# Shaping a minibinder around a loop phenylalanine

A loop phenylalanine, flanked by a threonine and a lysine, marked the binding site on this target, bis(5'-nucleosyl)-tetraphosphatase [asymmetrical] from the Terrabacteria group. Its partner was a helical minibinder of 89 residues. All structures and binding effects here were predicted by a model, and none was measured experimentally.

Target sequence: MKKEKSCGAIVIKKDADGYKTLLIKHNKGHWSFPKGHVENNETEEQTALREIKEETNLDVSLDTRFRRVSTYSPYEGAVKDVVFFIAEAKSGDIRPQIEEVSTCKWLDFDKAENLITFKNDKNIFREAKDFIAEHYQ

Starting binder: MDYFNVVQKAIEKASKEALKYLEKRVKEFLKERGKEVSEETAKDFEELIKKGELNSSEDVRSYLKQVAGVSDDESNELLKFMYEVLKQQ

Structure prediction before any mutation:
Amino acid sequence: MKKEKSCGAIVIKKDADGYKTLLIKHNKGHWSFPKGHVENNETEEQTALREIKEETNLDVSLDTRFRRVSTYSPYEGAVKDVVFFIAEAKSGDIRPQIEEVSTCKWLDFDKAENLITFKNDKNIFREAKDFIAEHYQ
Amino acid sequence: MDYFNVVQKAIEKASKEALKYLEKRVKEFLKERGKEVSEETAKDFEELIKKGELNSSEDVRSYLKQVAGVSDDESNELLKFMYEVLKQQ
Repeated sequence: MKKEKSCGAIVIKKDADGYKTLLIKHNKGHWSFPKGHVENNETEEQTALREIKEETNLDVSLDTRFRRVSTYSPYEGAVKDVVFFIAEAKSGDIRPQIEEVSTCKWLDFDKAENLITFKNDKNIFREAKDFIAEHYQ
Repeated sequence: MDYFNVVQKAIEKASKEALKYLEKRVKEFLKERGKEVSEETAKDFEELIKKGELNSSEDVRSYLKQVAGVSDDESNELLKFMYEVLKQQ
């Protein structure tokens, strides 16, 4: 059994209009949250921070009270976990990392939910919205 | 019938030559239905299935609608067609 793990976060910020979240468009054309493979014995939190920085250039603070895992089999004999936290963006400019990401967009939650390509990511985002409504101002 | 799982398994086991042939046949299928996609998009679609990023028929429909304007019915027909192509390989 081969095990793979990626970590990332639902990145949010609060503007005058309310909360926004960051979606990335992958070079293959789908929209998702920033994430990537665990490297070099990193913790999940270290991986998420590194991948967000690499893919978007954002510095964030993680909220690990929210932790959701999507588990699937990417091929026969393998299991992959994708772990998502919530993260709050600090000040800074977005700069996508072109090798993997074609663009980044800040979107209000309704527009973001509609744009997310894959059902599992939509489901995790819906849970994140509930958490944010309960725990964030 | 939902063809996603049998297509995914067939792609996992397919040779590079069979996948290259499949890419061509996918492009032709979509072009016949008025949907022009690049070779790169057809290859990306197959890679996303192989890697498990697309992991259901629902994900396939969402992806193809976003990248190529493909309808739900066309996506379901495409999955059946892909299985038939790979089965002959």

Binder helix 4 lay along target Thr117, Phe118 and Lys119, while helix 3 met target Lys28 and His30. Helix 1 and the loop after helix 3 sat near the target stretch from Tyr72 to Glu76. Each mutant of the binder was made from, and compared with, the best design up to that point, called the baseline.

## Helix 4 and the Phe118 loop

The first mutant was Glu12Arg/Asp59Ile. Glu12, in helix 1, sat near the like charge of target Glu76, while Asp59, in helix 4, rested against target Phe118 and hydrogen-bonded to the backbone of Lys119. The pair ranked far lower than the start, with no reliable bound structure. Isoleucine's side chain cannot form that hydrogen bond, a plausible cost, though this mutant did not separate the two substitutions.

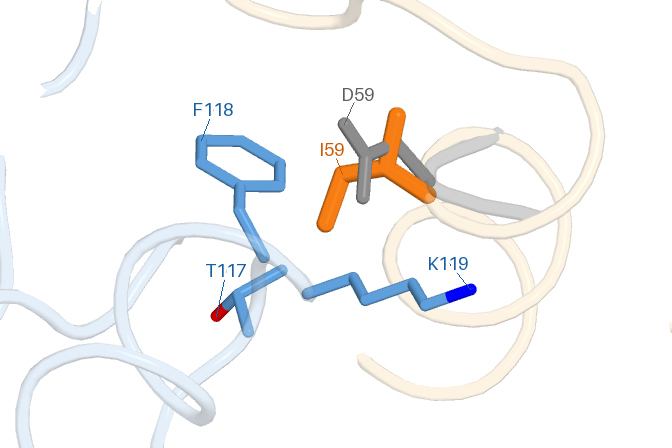
Asp59Ile overlaid on the baseline pose near target Thr117, Phe118 and Lys119, with the old side chain gray, the new one orange and the target blue. Here and below, any dashes link polar atoms that lie close in one sampled model; the description keeps to bonds found in a majority of the models.

Tyr63His replaced a helix 4 ring that lay against target His30 and Thr117 and hydrogen-bonded to the Lys28 backbone. It was predicted to impair binding severely, and the binder could not be placed with confidence. The smaller, more polar histidine may have filled the space poorly.

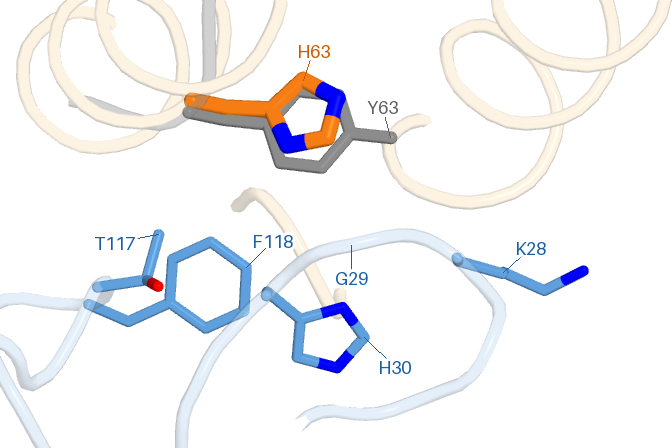
Tyr63His overlaid on the baseline pose near target Lys28, His30 and Thr117.

Ser62Asp/Tyr63Phe altered the same ring together with its neighbor, a serine that touched target Thr117 and hydrogen-bonded to its backbone. This mutant ranked much lower, and its placement was uncertain. Two hydroxyls disappeared and a charge arrived at once, so the cause was ambiguous. The start remained the baseline.

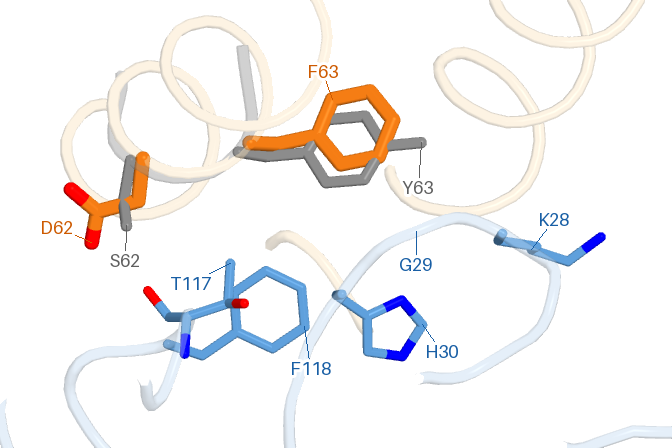
Ser62Asp/Tyr63Phe overlaid on the baseline pose near target Lys28, His30 and Thr117.

## Helix 3 and its surroundings

Lys51Ser shortened a helix 3 residue that only grazed target Tyr72 and Pro74. The modelled interface improved greatly, making this the new baseline. Ser51 formed a backbone hydrogen bond with target Tyr75. Elsewhere, binder Glu53 gained a salt bridge to target Lys35, and binder Tyr63 reached target Phe118. Removing the long, flexible lysine may have let this edge settle closer.

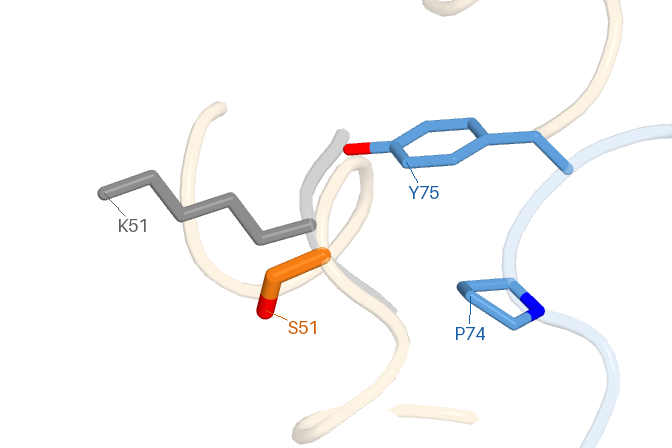
Lys51Ser beside target Pro74 and Tyr75.

Asp44Ala removed a helix 3 carboxylate that leaned on target Lys28. The substitution was predicted to be neutral and was not kept. Alanine still touched the lysine, suggesting that the charge here contributed little.

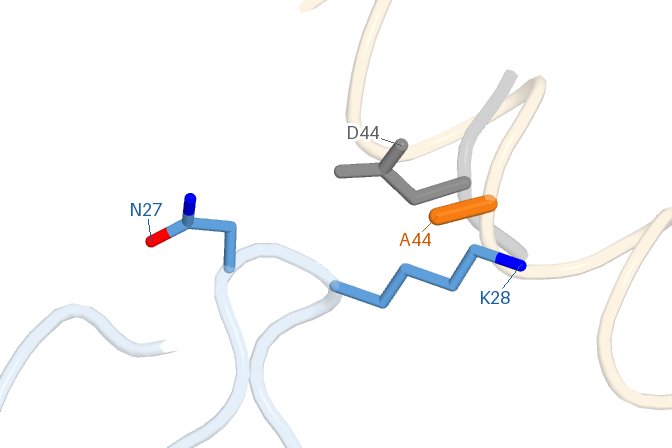
Asp44Ala beside target Asn27 and Lys28.

On neighboring helix 4, Asp59Tyr put a ring where aspartate had contacted target Phe118 and the Lys119 backbone. The modelled interface deteriorated sharply. Tyrosine still met Phe118 but hydrogen-bonded to target Asn120 instead, and binder Gln8, Lys9 and Asn55 gained contacts with target Pro74, Glu76 and Tyr72, respectively. However, binder Ser62 and Tyr63 both lost hold of target Thr117. The bulky ring probably displaced helix 4, at a cost the new contacts could not repay.

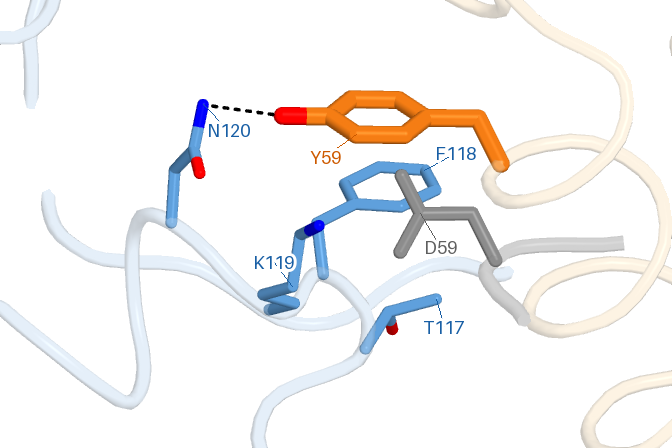
Asp59Tyr beside target Thr117, Phe118, Lys119 and Asn120.

Leu48Lys changed the helix 3 leucine nestled against target Lys28, His30 and Phe118. It was predicted to be strongly deleterious and gave no dependable complex. A positive charge was likely unwelcome in a nonpolar contact beside another lysine.

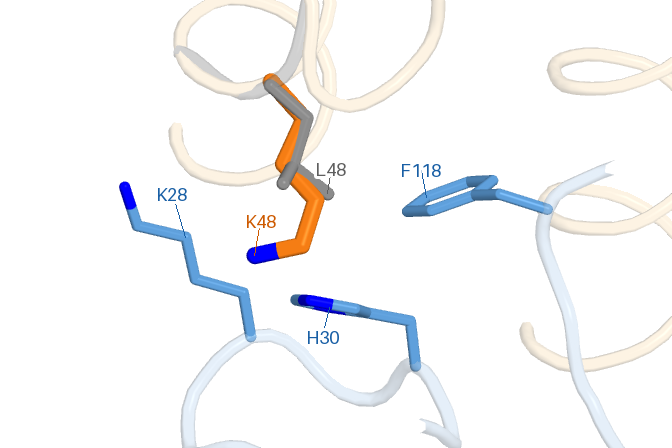
Leu48Lys overlaid on the baseline pose near target Lys28, His30 and Phe118.

Leu48Ser placed a small, uncharged residue among the same three partners. It too ranked far lower, without a trustworthy bound structure. Charge alone therefore seemed an incomplete explanation, and leucine's hydrophobic bulk probably mattered.

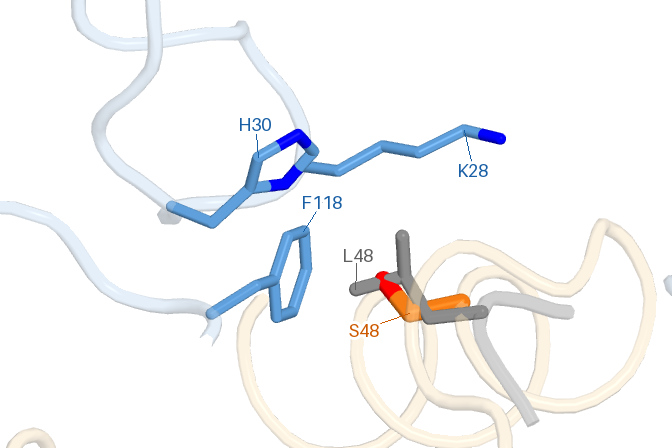
Leu48Ser beside target Lys28, His30 and Phe118.

In Glu53Lys/Ser62Asp, the original loop glutamate had paired with target Lys35 and touched Phe118, while the serine had held the target Thr117 backbone. Predicted binding was badly impaired, and no clear pose emerged. Reversing the charge of a salt bridge and removing a hydrogen-bond donor could each have contributed.

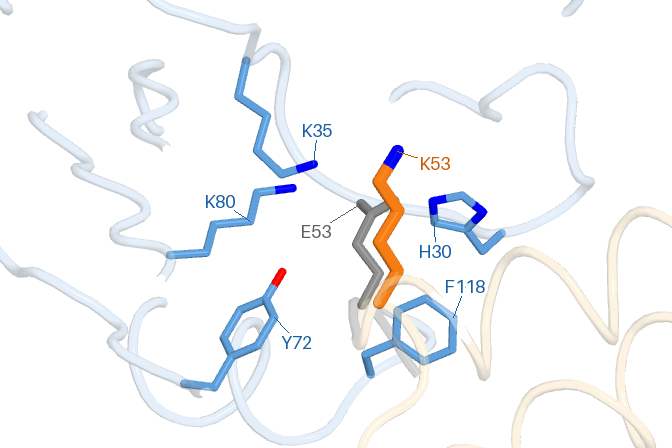
Glu53Lys overlaid on the baseline pose near target Lys35, Tyr72 and Phe118.

Gln8Trp/Leu48Gln combined a helix 1 position that brushed target Pro74 with the leucine facing target Lys28, His30 and Phe118. It ranked much lower and could not be positioned reliably. That fitted a need for nonpolar bulk at binder position 48, although the tryptophan's share was unknown.

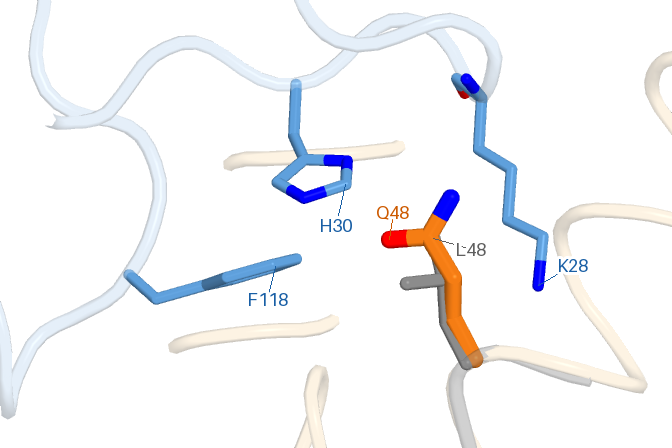
Leu48Gln overlaid on the baseline pose near target Lys28, His30 and Phe118.

Asp44Glu/Gly52Trp lengthened the acid touching target Lys28 and enlarged a loop glycine that scarcely reached target Tyr72 and Pro74. The pair ranked lower, leaving the Lys51Ser design as the baseline. Glu44 kept the lysine contact, and Trp52 lay against target Tyr72 and Ser73. These contacts did not explain the decline, though the loop may have needed glycine's conformational freedom.

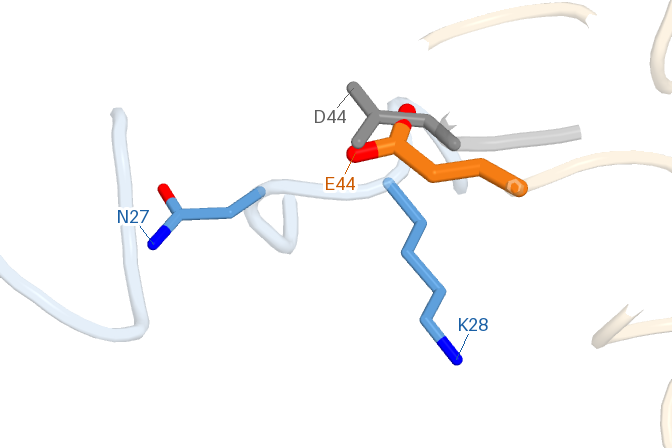
Asp44Glu beside target Asn27 and Lys28.

## The Tyr72 edge and the His30 patch

Glu12Arg/Asn55Gln changed a glutamate that by then rested on target Tyr75 and a loop asparagine in marginal contact with target Tyr72 and Asn120. The pair was predicted to be beneficial, and both substitutions joined the baseline. Arg12 hydrogen-bonded to the backbone of target Ser73, while Gln55 lay against target Tyr72 and hydrogen-bonded to Asn120. Binder Glu53 lost its bridge to target Lys35, and binder Tyr63 left target Phe118.

Longer side chains plausibly reached across the gap better, although this mutant alone could not divide the credit. It also suggested that isoleucine had been the main liability in Glu12Arg/Asp59Ile.

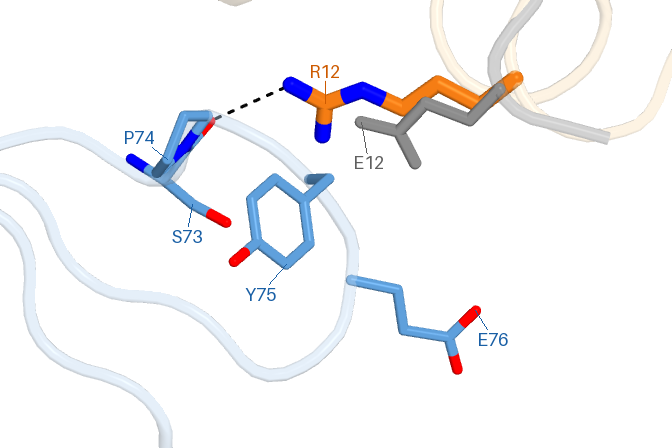
Glu12Arg beside target Ser73, Pro74, Tyr75 and Glu76.

Leu48Gln was then made alone, where leucine contacted target Lys28 and His30. The modelled interface deteriorated greatly. Glutamine still touched Lys28 and even hydrogen-bonded to His30. The target lysine's salt bridge moved from binder Glu47 to Glu53, and binder Tyr63 met target Gly29. A polar side chain must shed water to enter an interface, and the added hydrogen bond apparently could not replace leucine's hydrophobic contact.

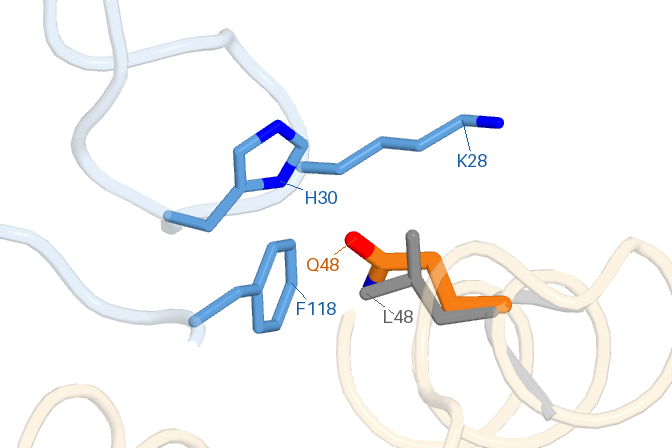
Leu48Gln beside target Lys28, His30 and Phe118.

Arg12Leu exchanged the residue bonded to the target Ser73 backbone for a nonpolar one. It ranked lower. Leucine settled against target Tyr75, a contact that seemed less valuable than the lost hydrogen bond.

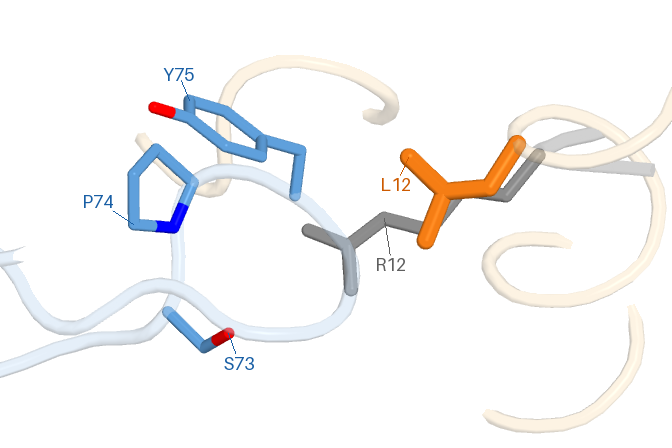
Arg12Leu beside target Ser73, Pro74 and Tyr75.

Arg12Asn offered a short polar side chain in place of the same arginine. This was predicted to impair binding, so arginine stayed. Asparagine made no persistent target contact, implying that the position needed reach as well as a hydrogen-bond donor.

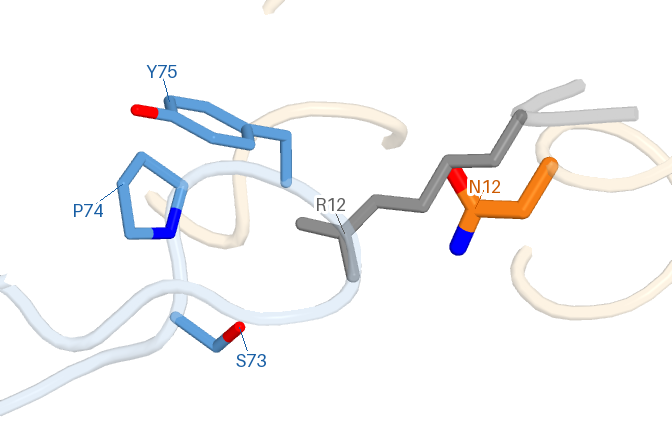
Arg12Asn beside target Ser73, Pro74 and Tyr75.

## Around Thr117 and on the periphery

Ser62Asp, now alone, replaced the serine that touched target Thr117 and bonded to its backbone. It was predicted to be deleterious. Aspartate lost the bond and only skimmed the threonine, although binder Tyr63 regained target Phe118. A carboxylate cannot donate a hydrogen bond as a hydroxyl does, which may also have hurt the two earlier mutants carrying this substitution.

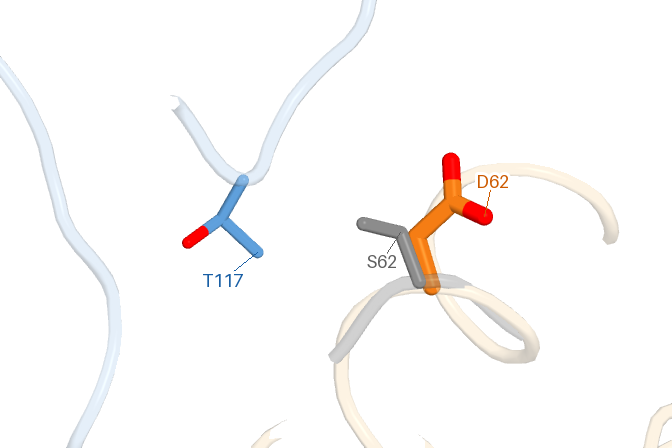
Ser62Asp beside target Thr117.

Glu53Gly/Ser62His changed that serine along with the loop glutamate, which now lay against target Tyr72. The mutant ranked far lower. Gly53 made only glancing contact with target Tyr72 and Phe118, while His62 kept the bond to the target Thr117 backbone but lost the close packing. Either loss, or a floppier loop, could have been responsible.

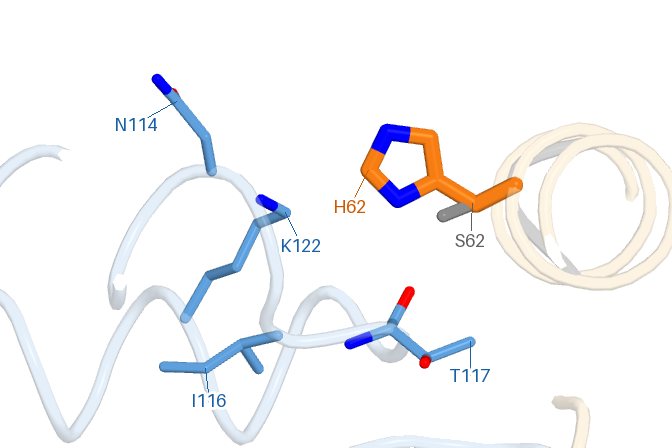
Ser62His beside target Asn114, Ile116, Thr117 and Lys122.

Lys9Leu/Gln88Asn involved residues in helices 1 and 5 that had no lasting contact with the target. The ranking was essentially unchanged, and the baseline was retained. Neither new residue engaged the target, which probably explained the indifference.

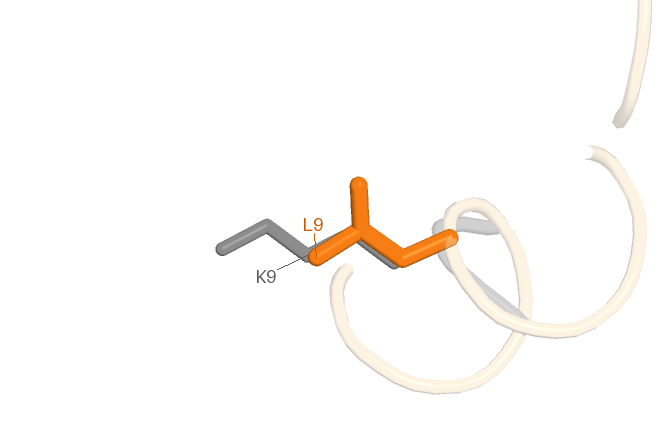
Lys9Leu, with no target residue close enough to be drawn.

Tyr63Phe removed the hydroxyl from the residue that hydrogen-bonded to the target Lys28 backbone and lay against His30 and Thr117. It was predicted to be neutral and was not carried forward. Phenylalanine lost the bond, kept both packing contacts and added target Gly29. Together with the histidine result, this suggested that a large, mostly nonpolar ring mattered more than the hydroxyl. It also pointed toward aspartate as the problem in Ser62Asp/Tyr63Phe, though the baselines differed.

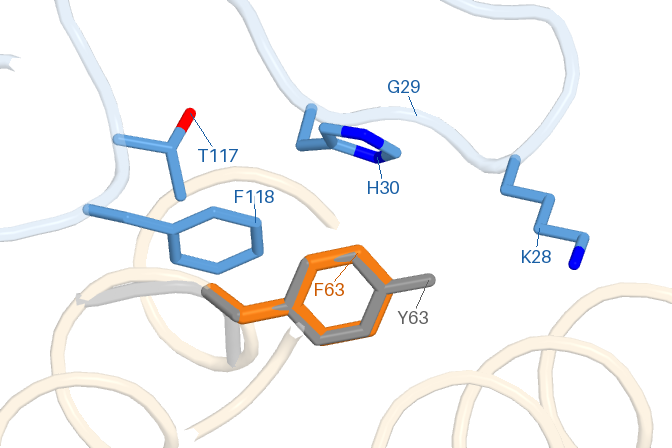
Tyr63Phe beside target Lys28, Gly29, His30 and Thr117.

## The interface as a whole

The best design carried Glu12Arg/Lys51Ser/Asn55Gln. It ranked far higher than the start, and its interface was predicted with confidence.

Final binder: MDYFNVVQKAIRKASKEALKYLEKRVKEFLKERGKEVSEETAKDFEELIKSGELQSSEDVRSYLKQVAGVSDDESNELLKFMYEVLKQQ

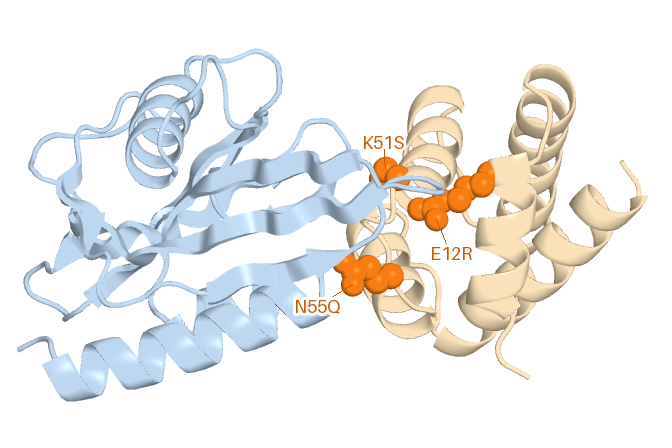
The whole final complex, with the target pale blue, the binder pale orange and side chains that differ from the start as orange spheres.

The predictions favored a hydrophobic center, with binder Leu48 against target Lys28 and His30, and tyrosine or phenylalanine at binder position 63 against target His30 and Thr117. Beside it, they favored compact polar residues, binder Ser62 and Asp59, bonded to the target backbone at Thr117 and Lys119. Toward the target's Tyr72 edge, the preferred binder had a small serine at 51 and a long donor, arginine, at 12, accompanied by a glutamine at 55 that was never tested alone.

Binder positions 9 and 88 tolerated the substitutions tried, and position 44 accepted alanine. The predictions argued against polar or charged residues at 48, histidine at 63, aspartate at 62 and bulk at 59, where extra peripheral contacts did not make up for a lost grip on target Thr117.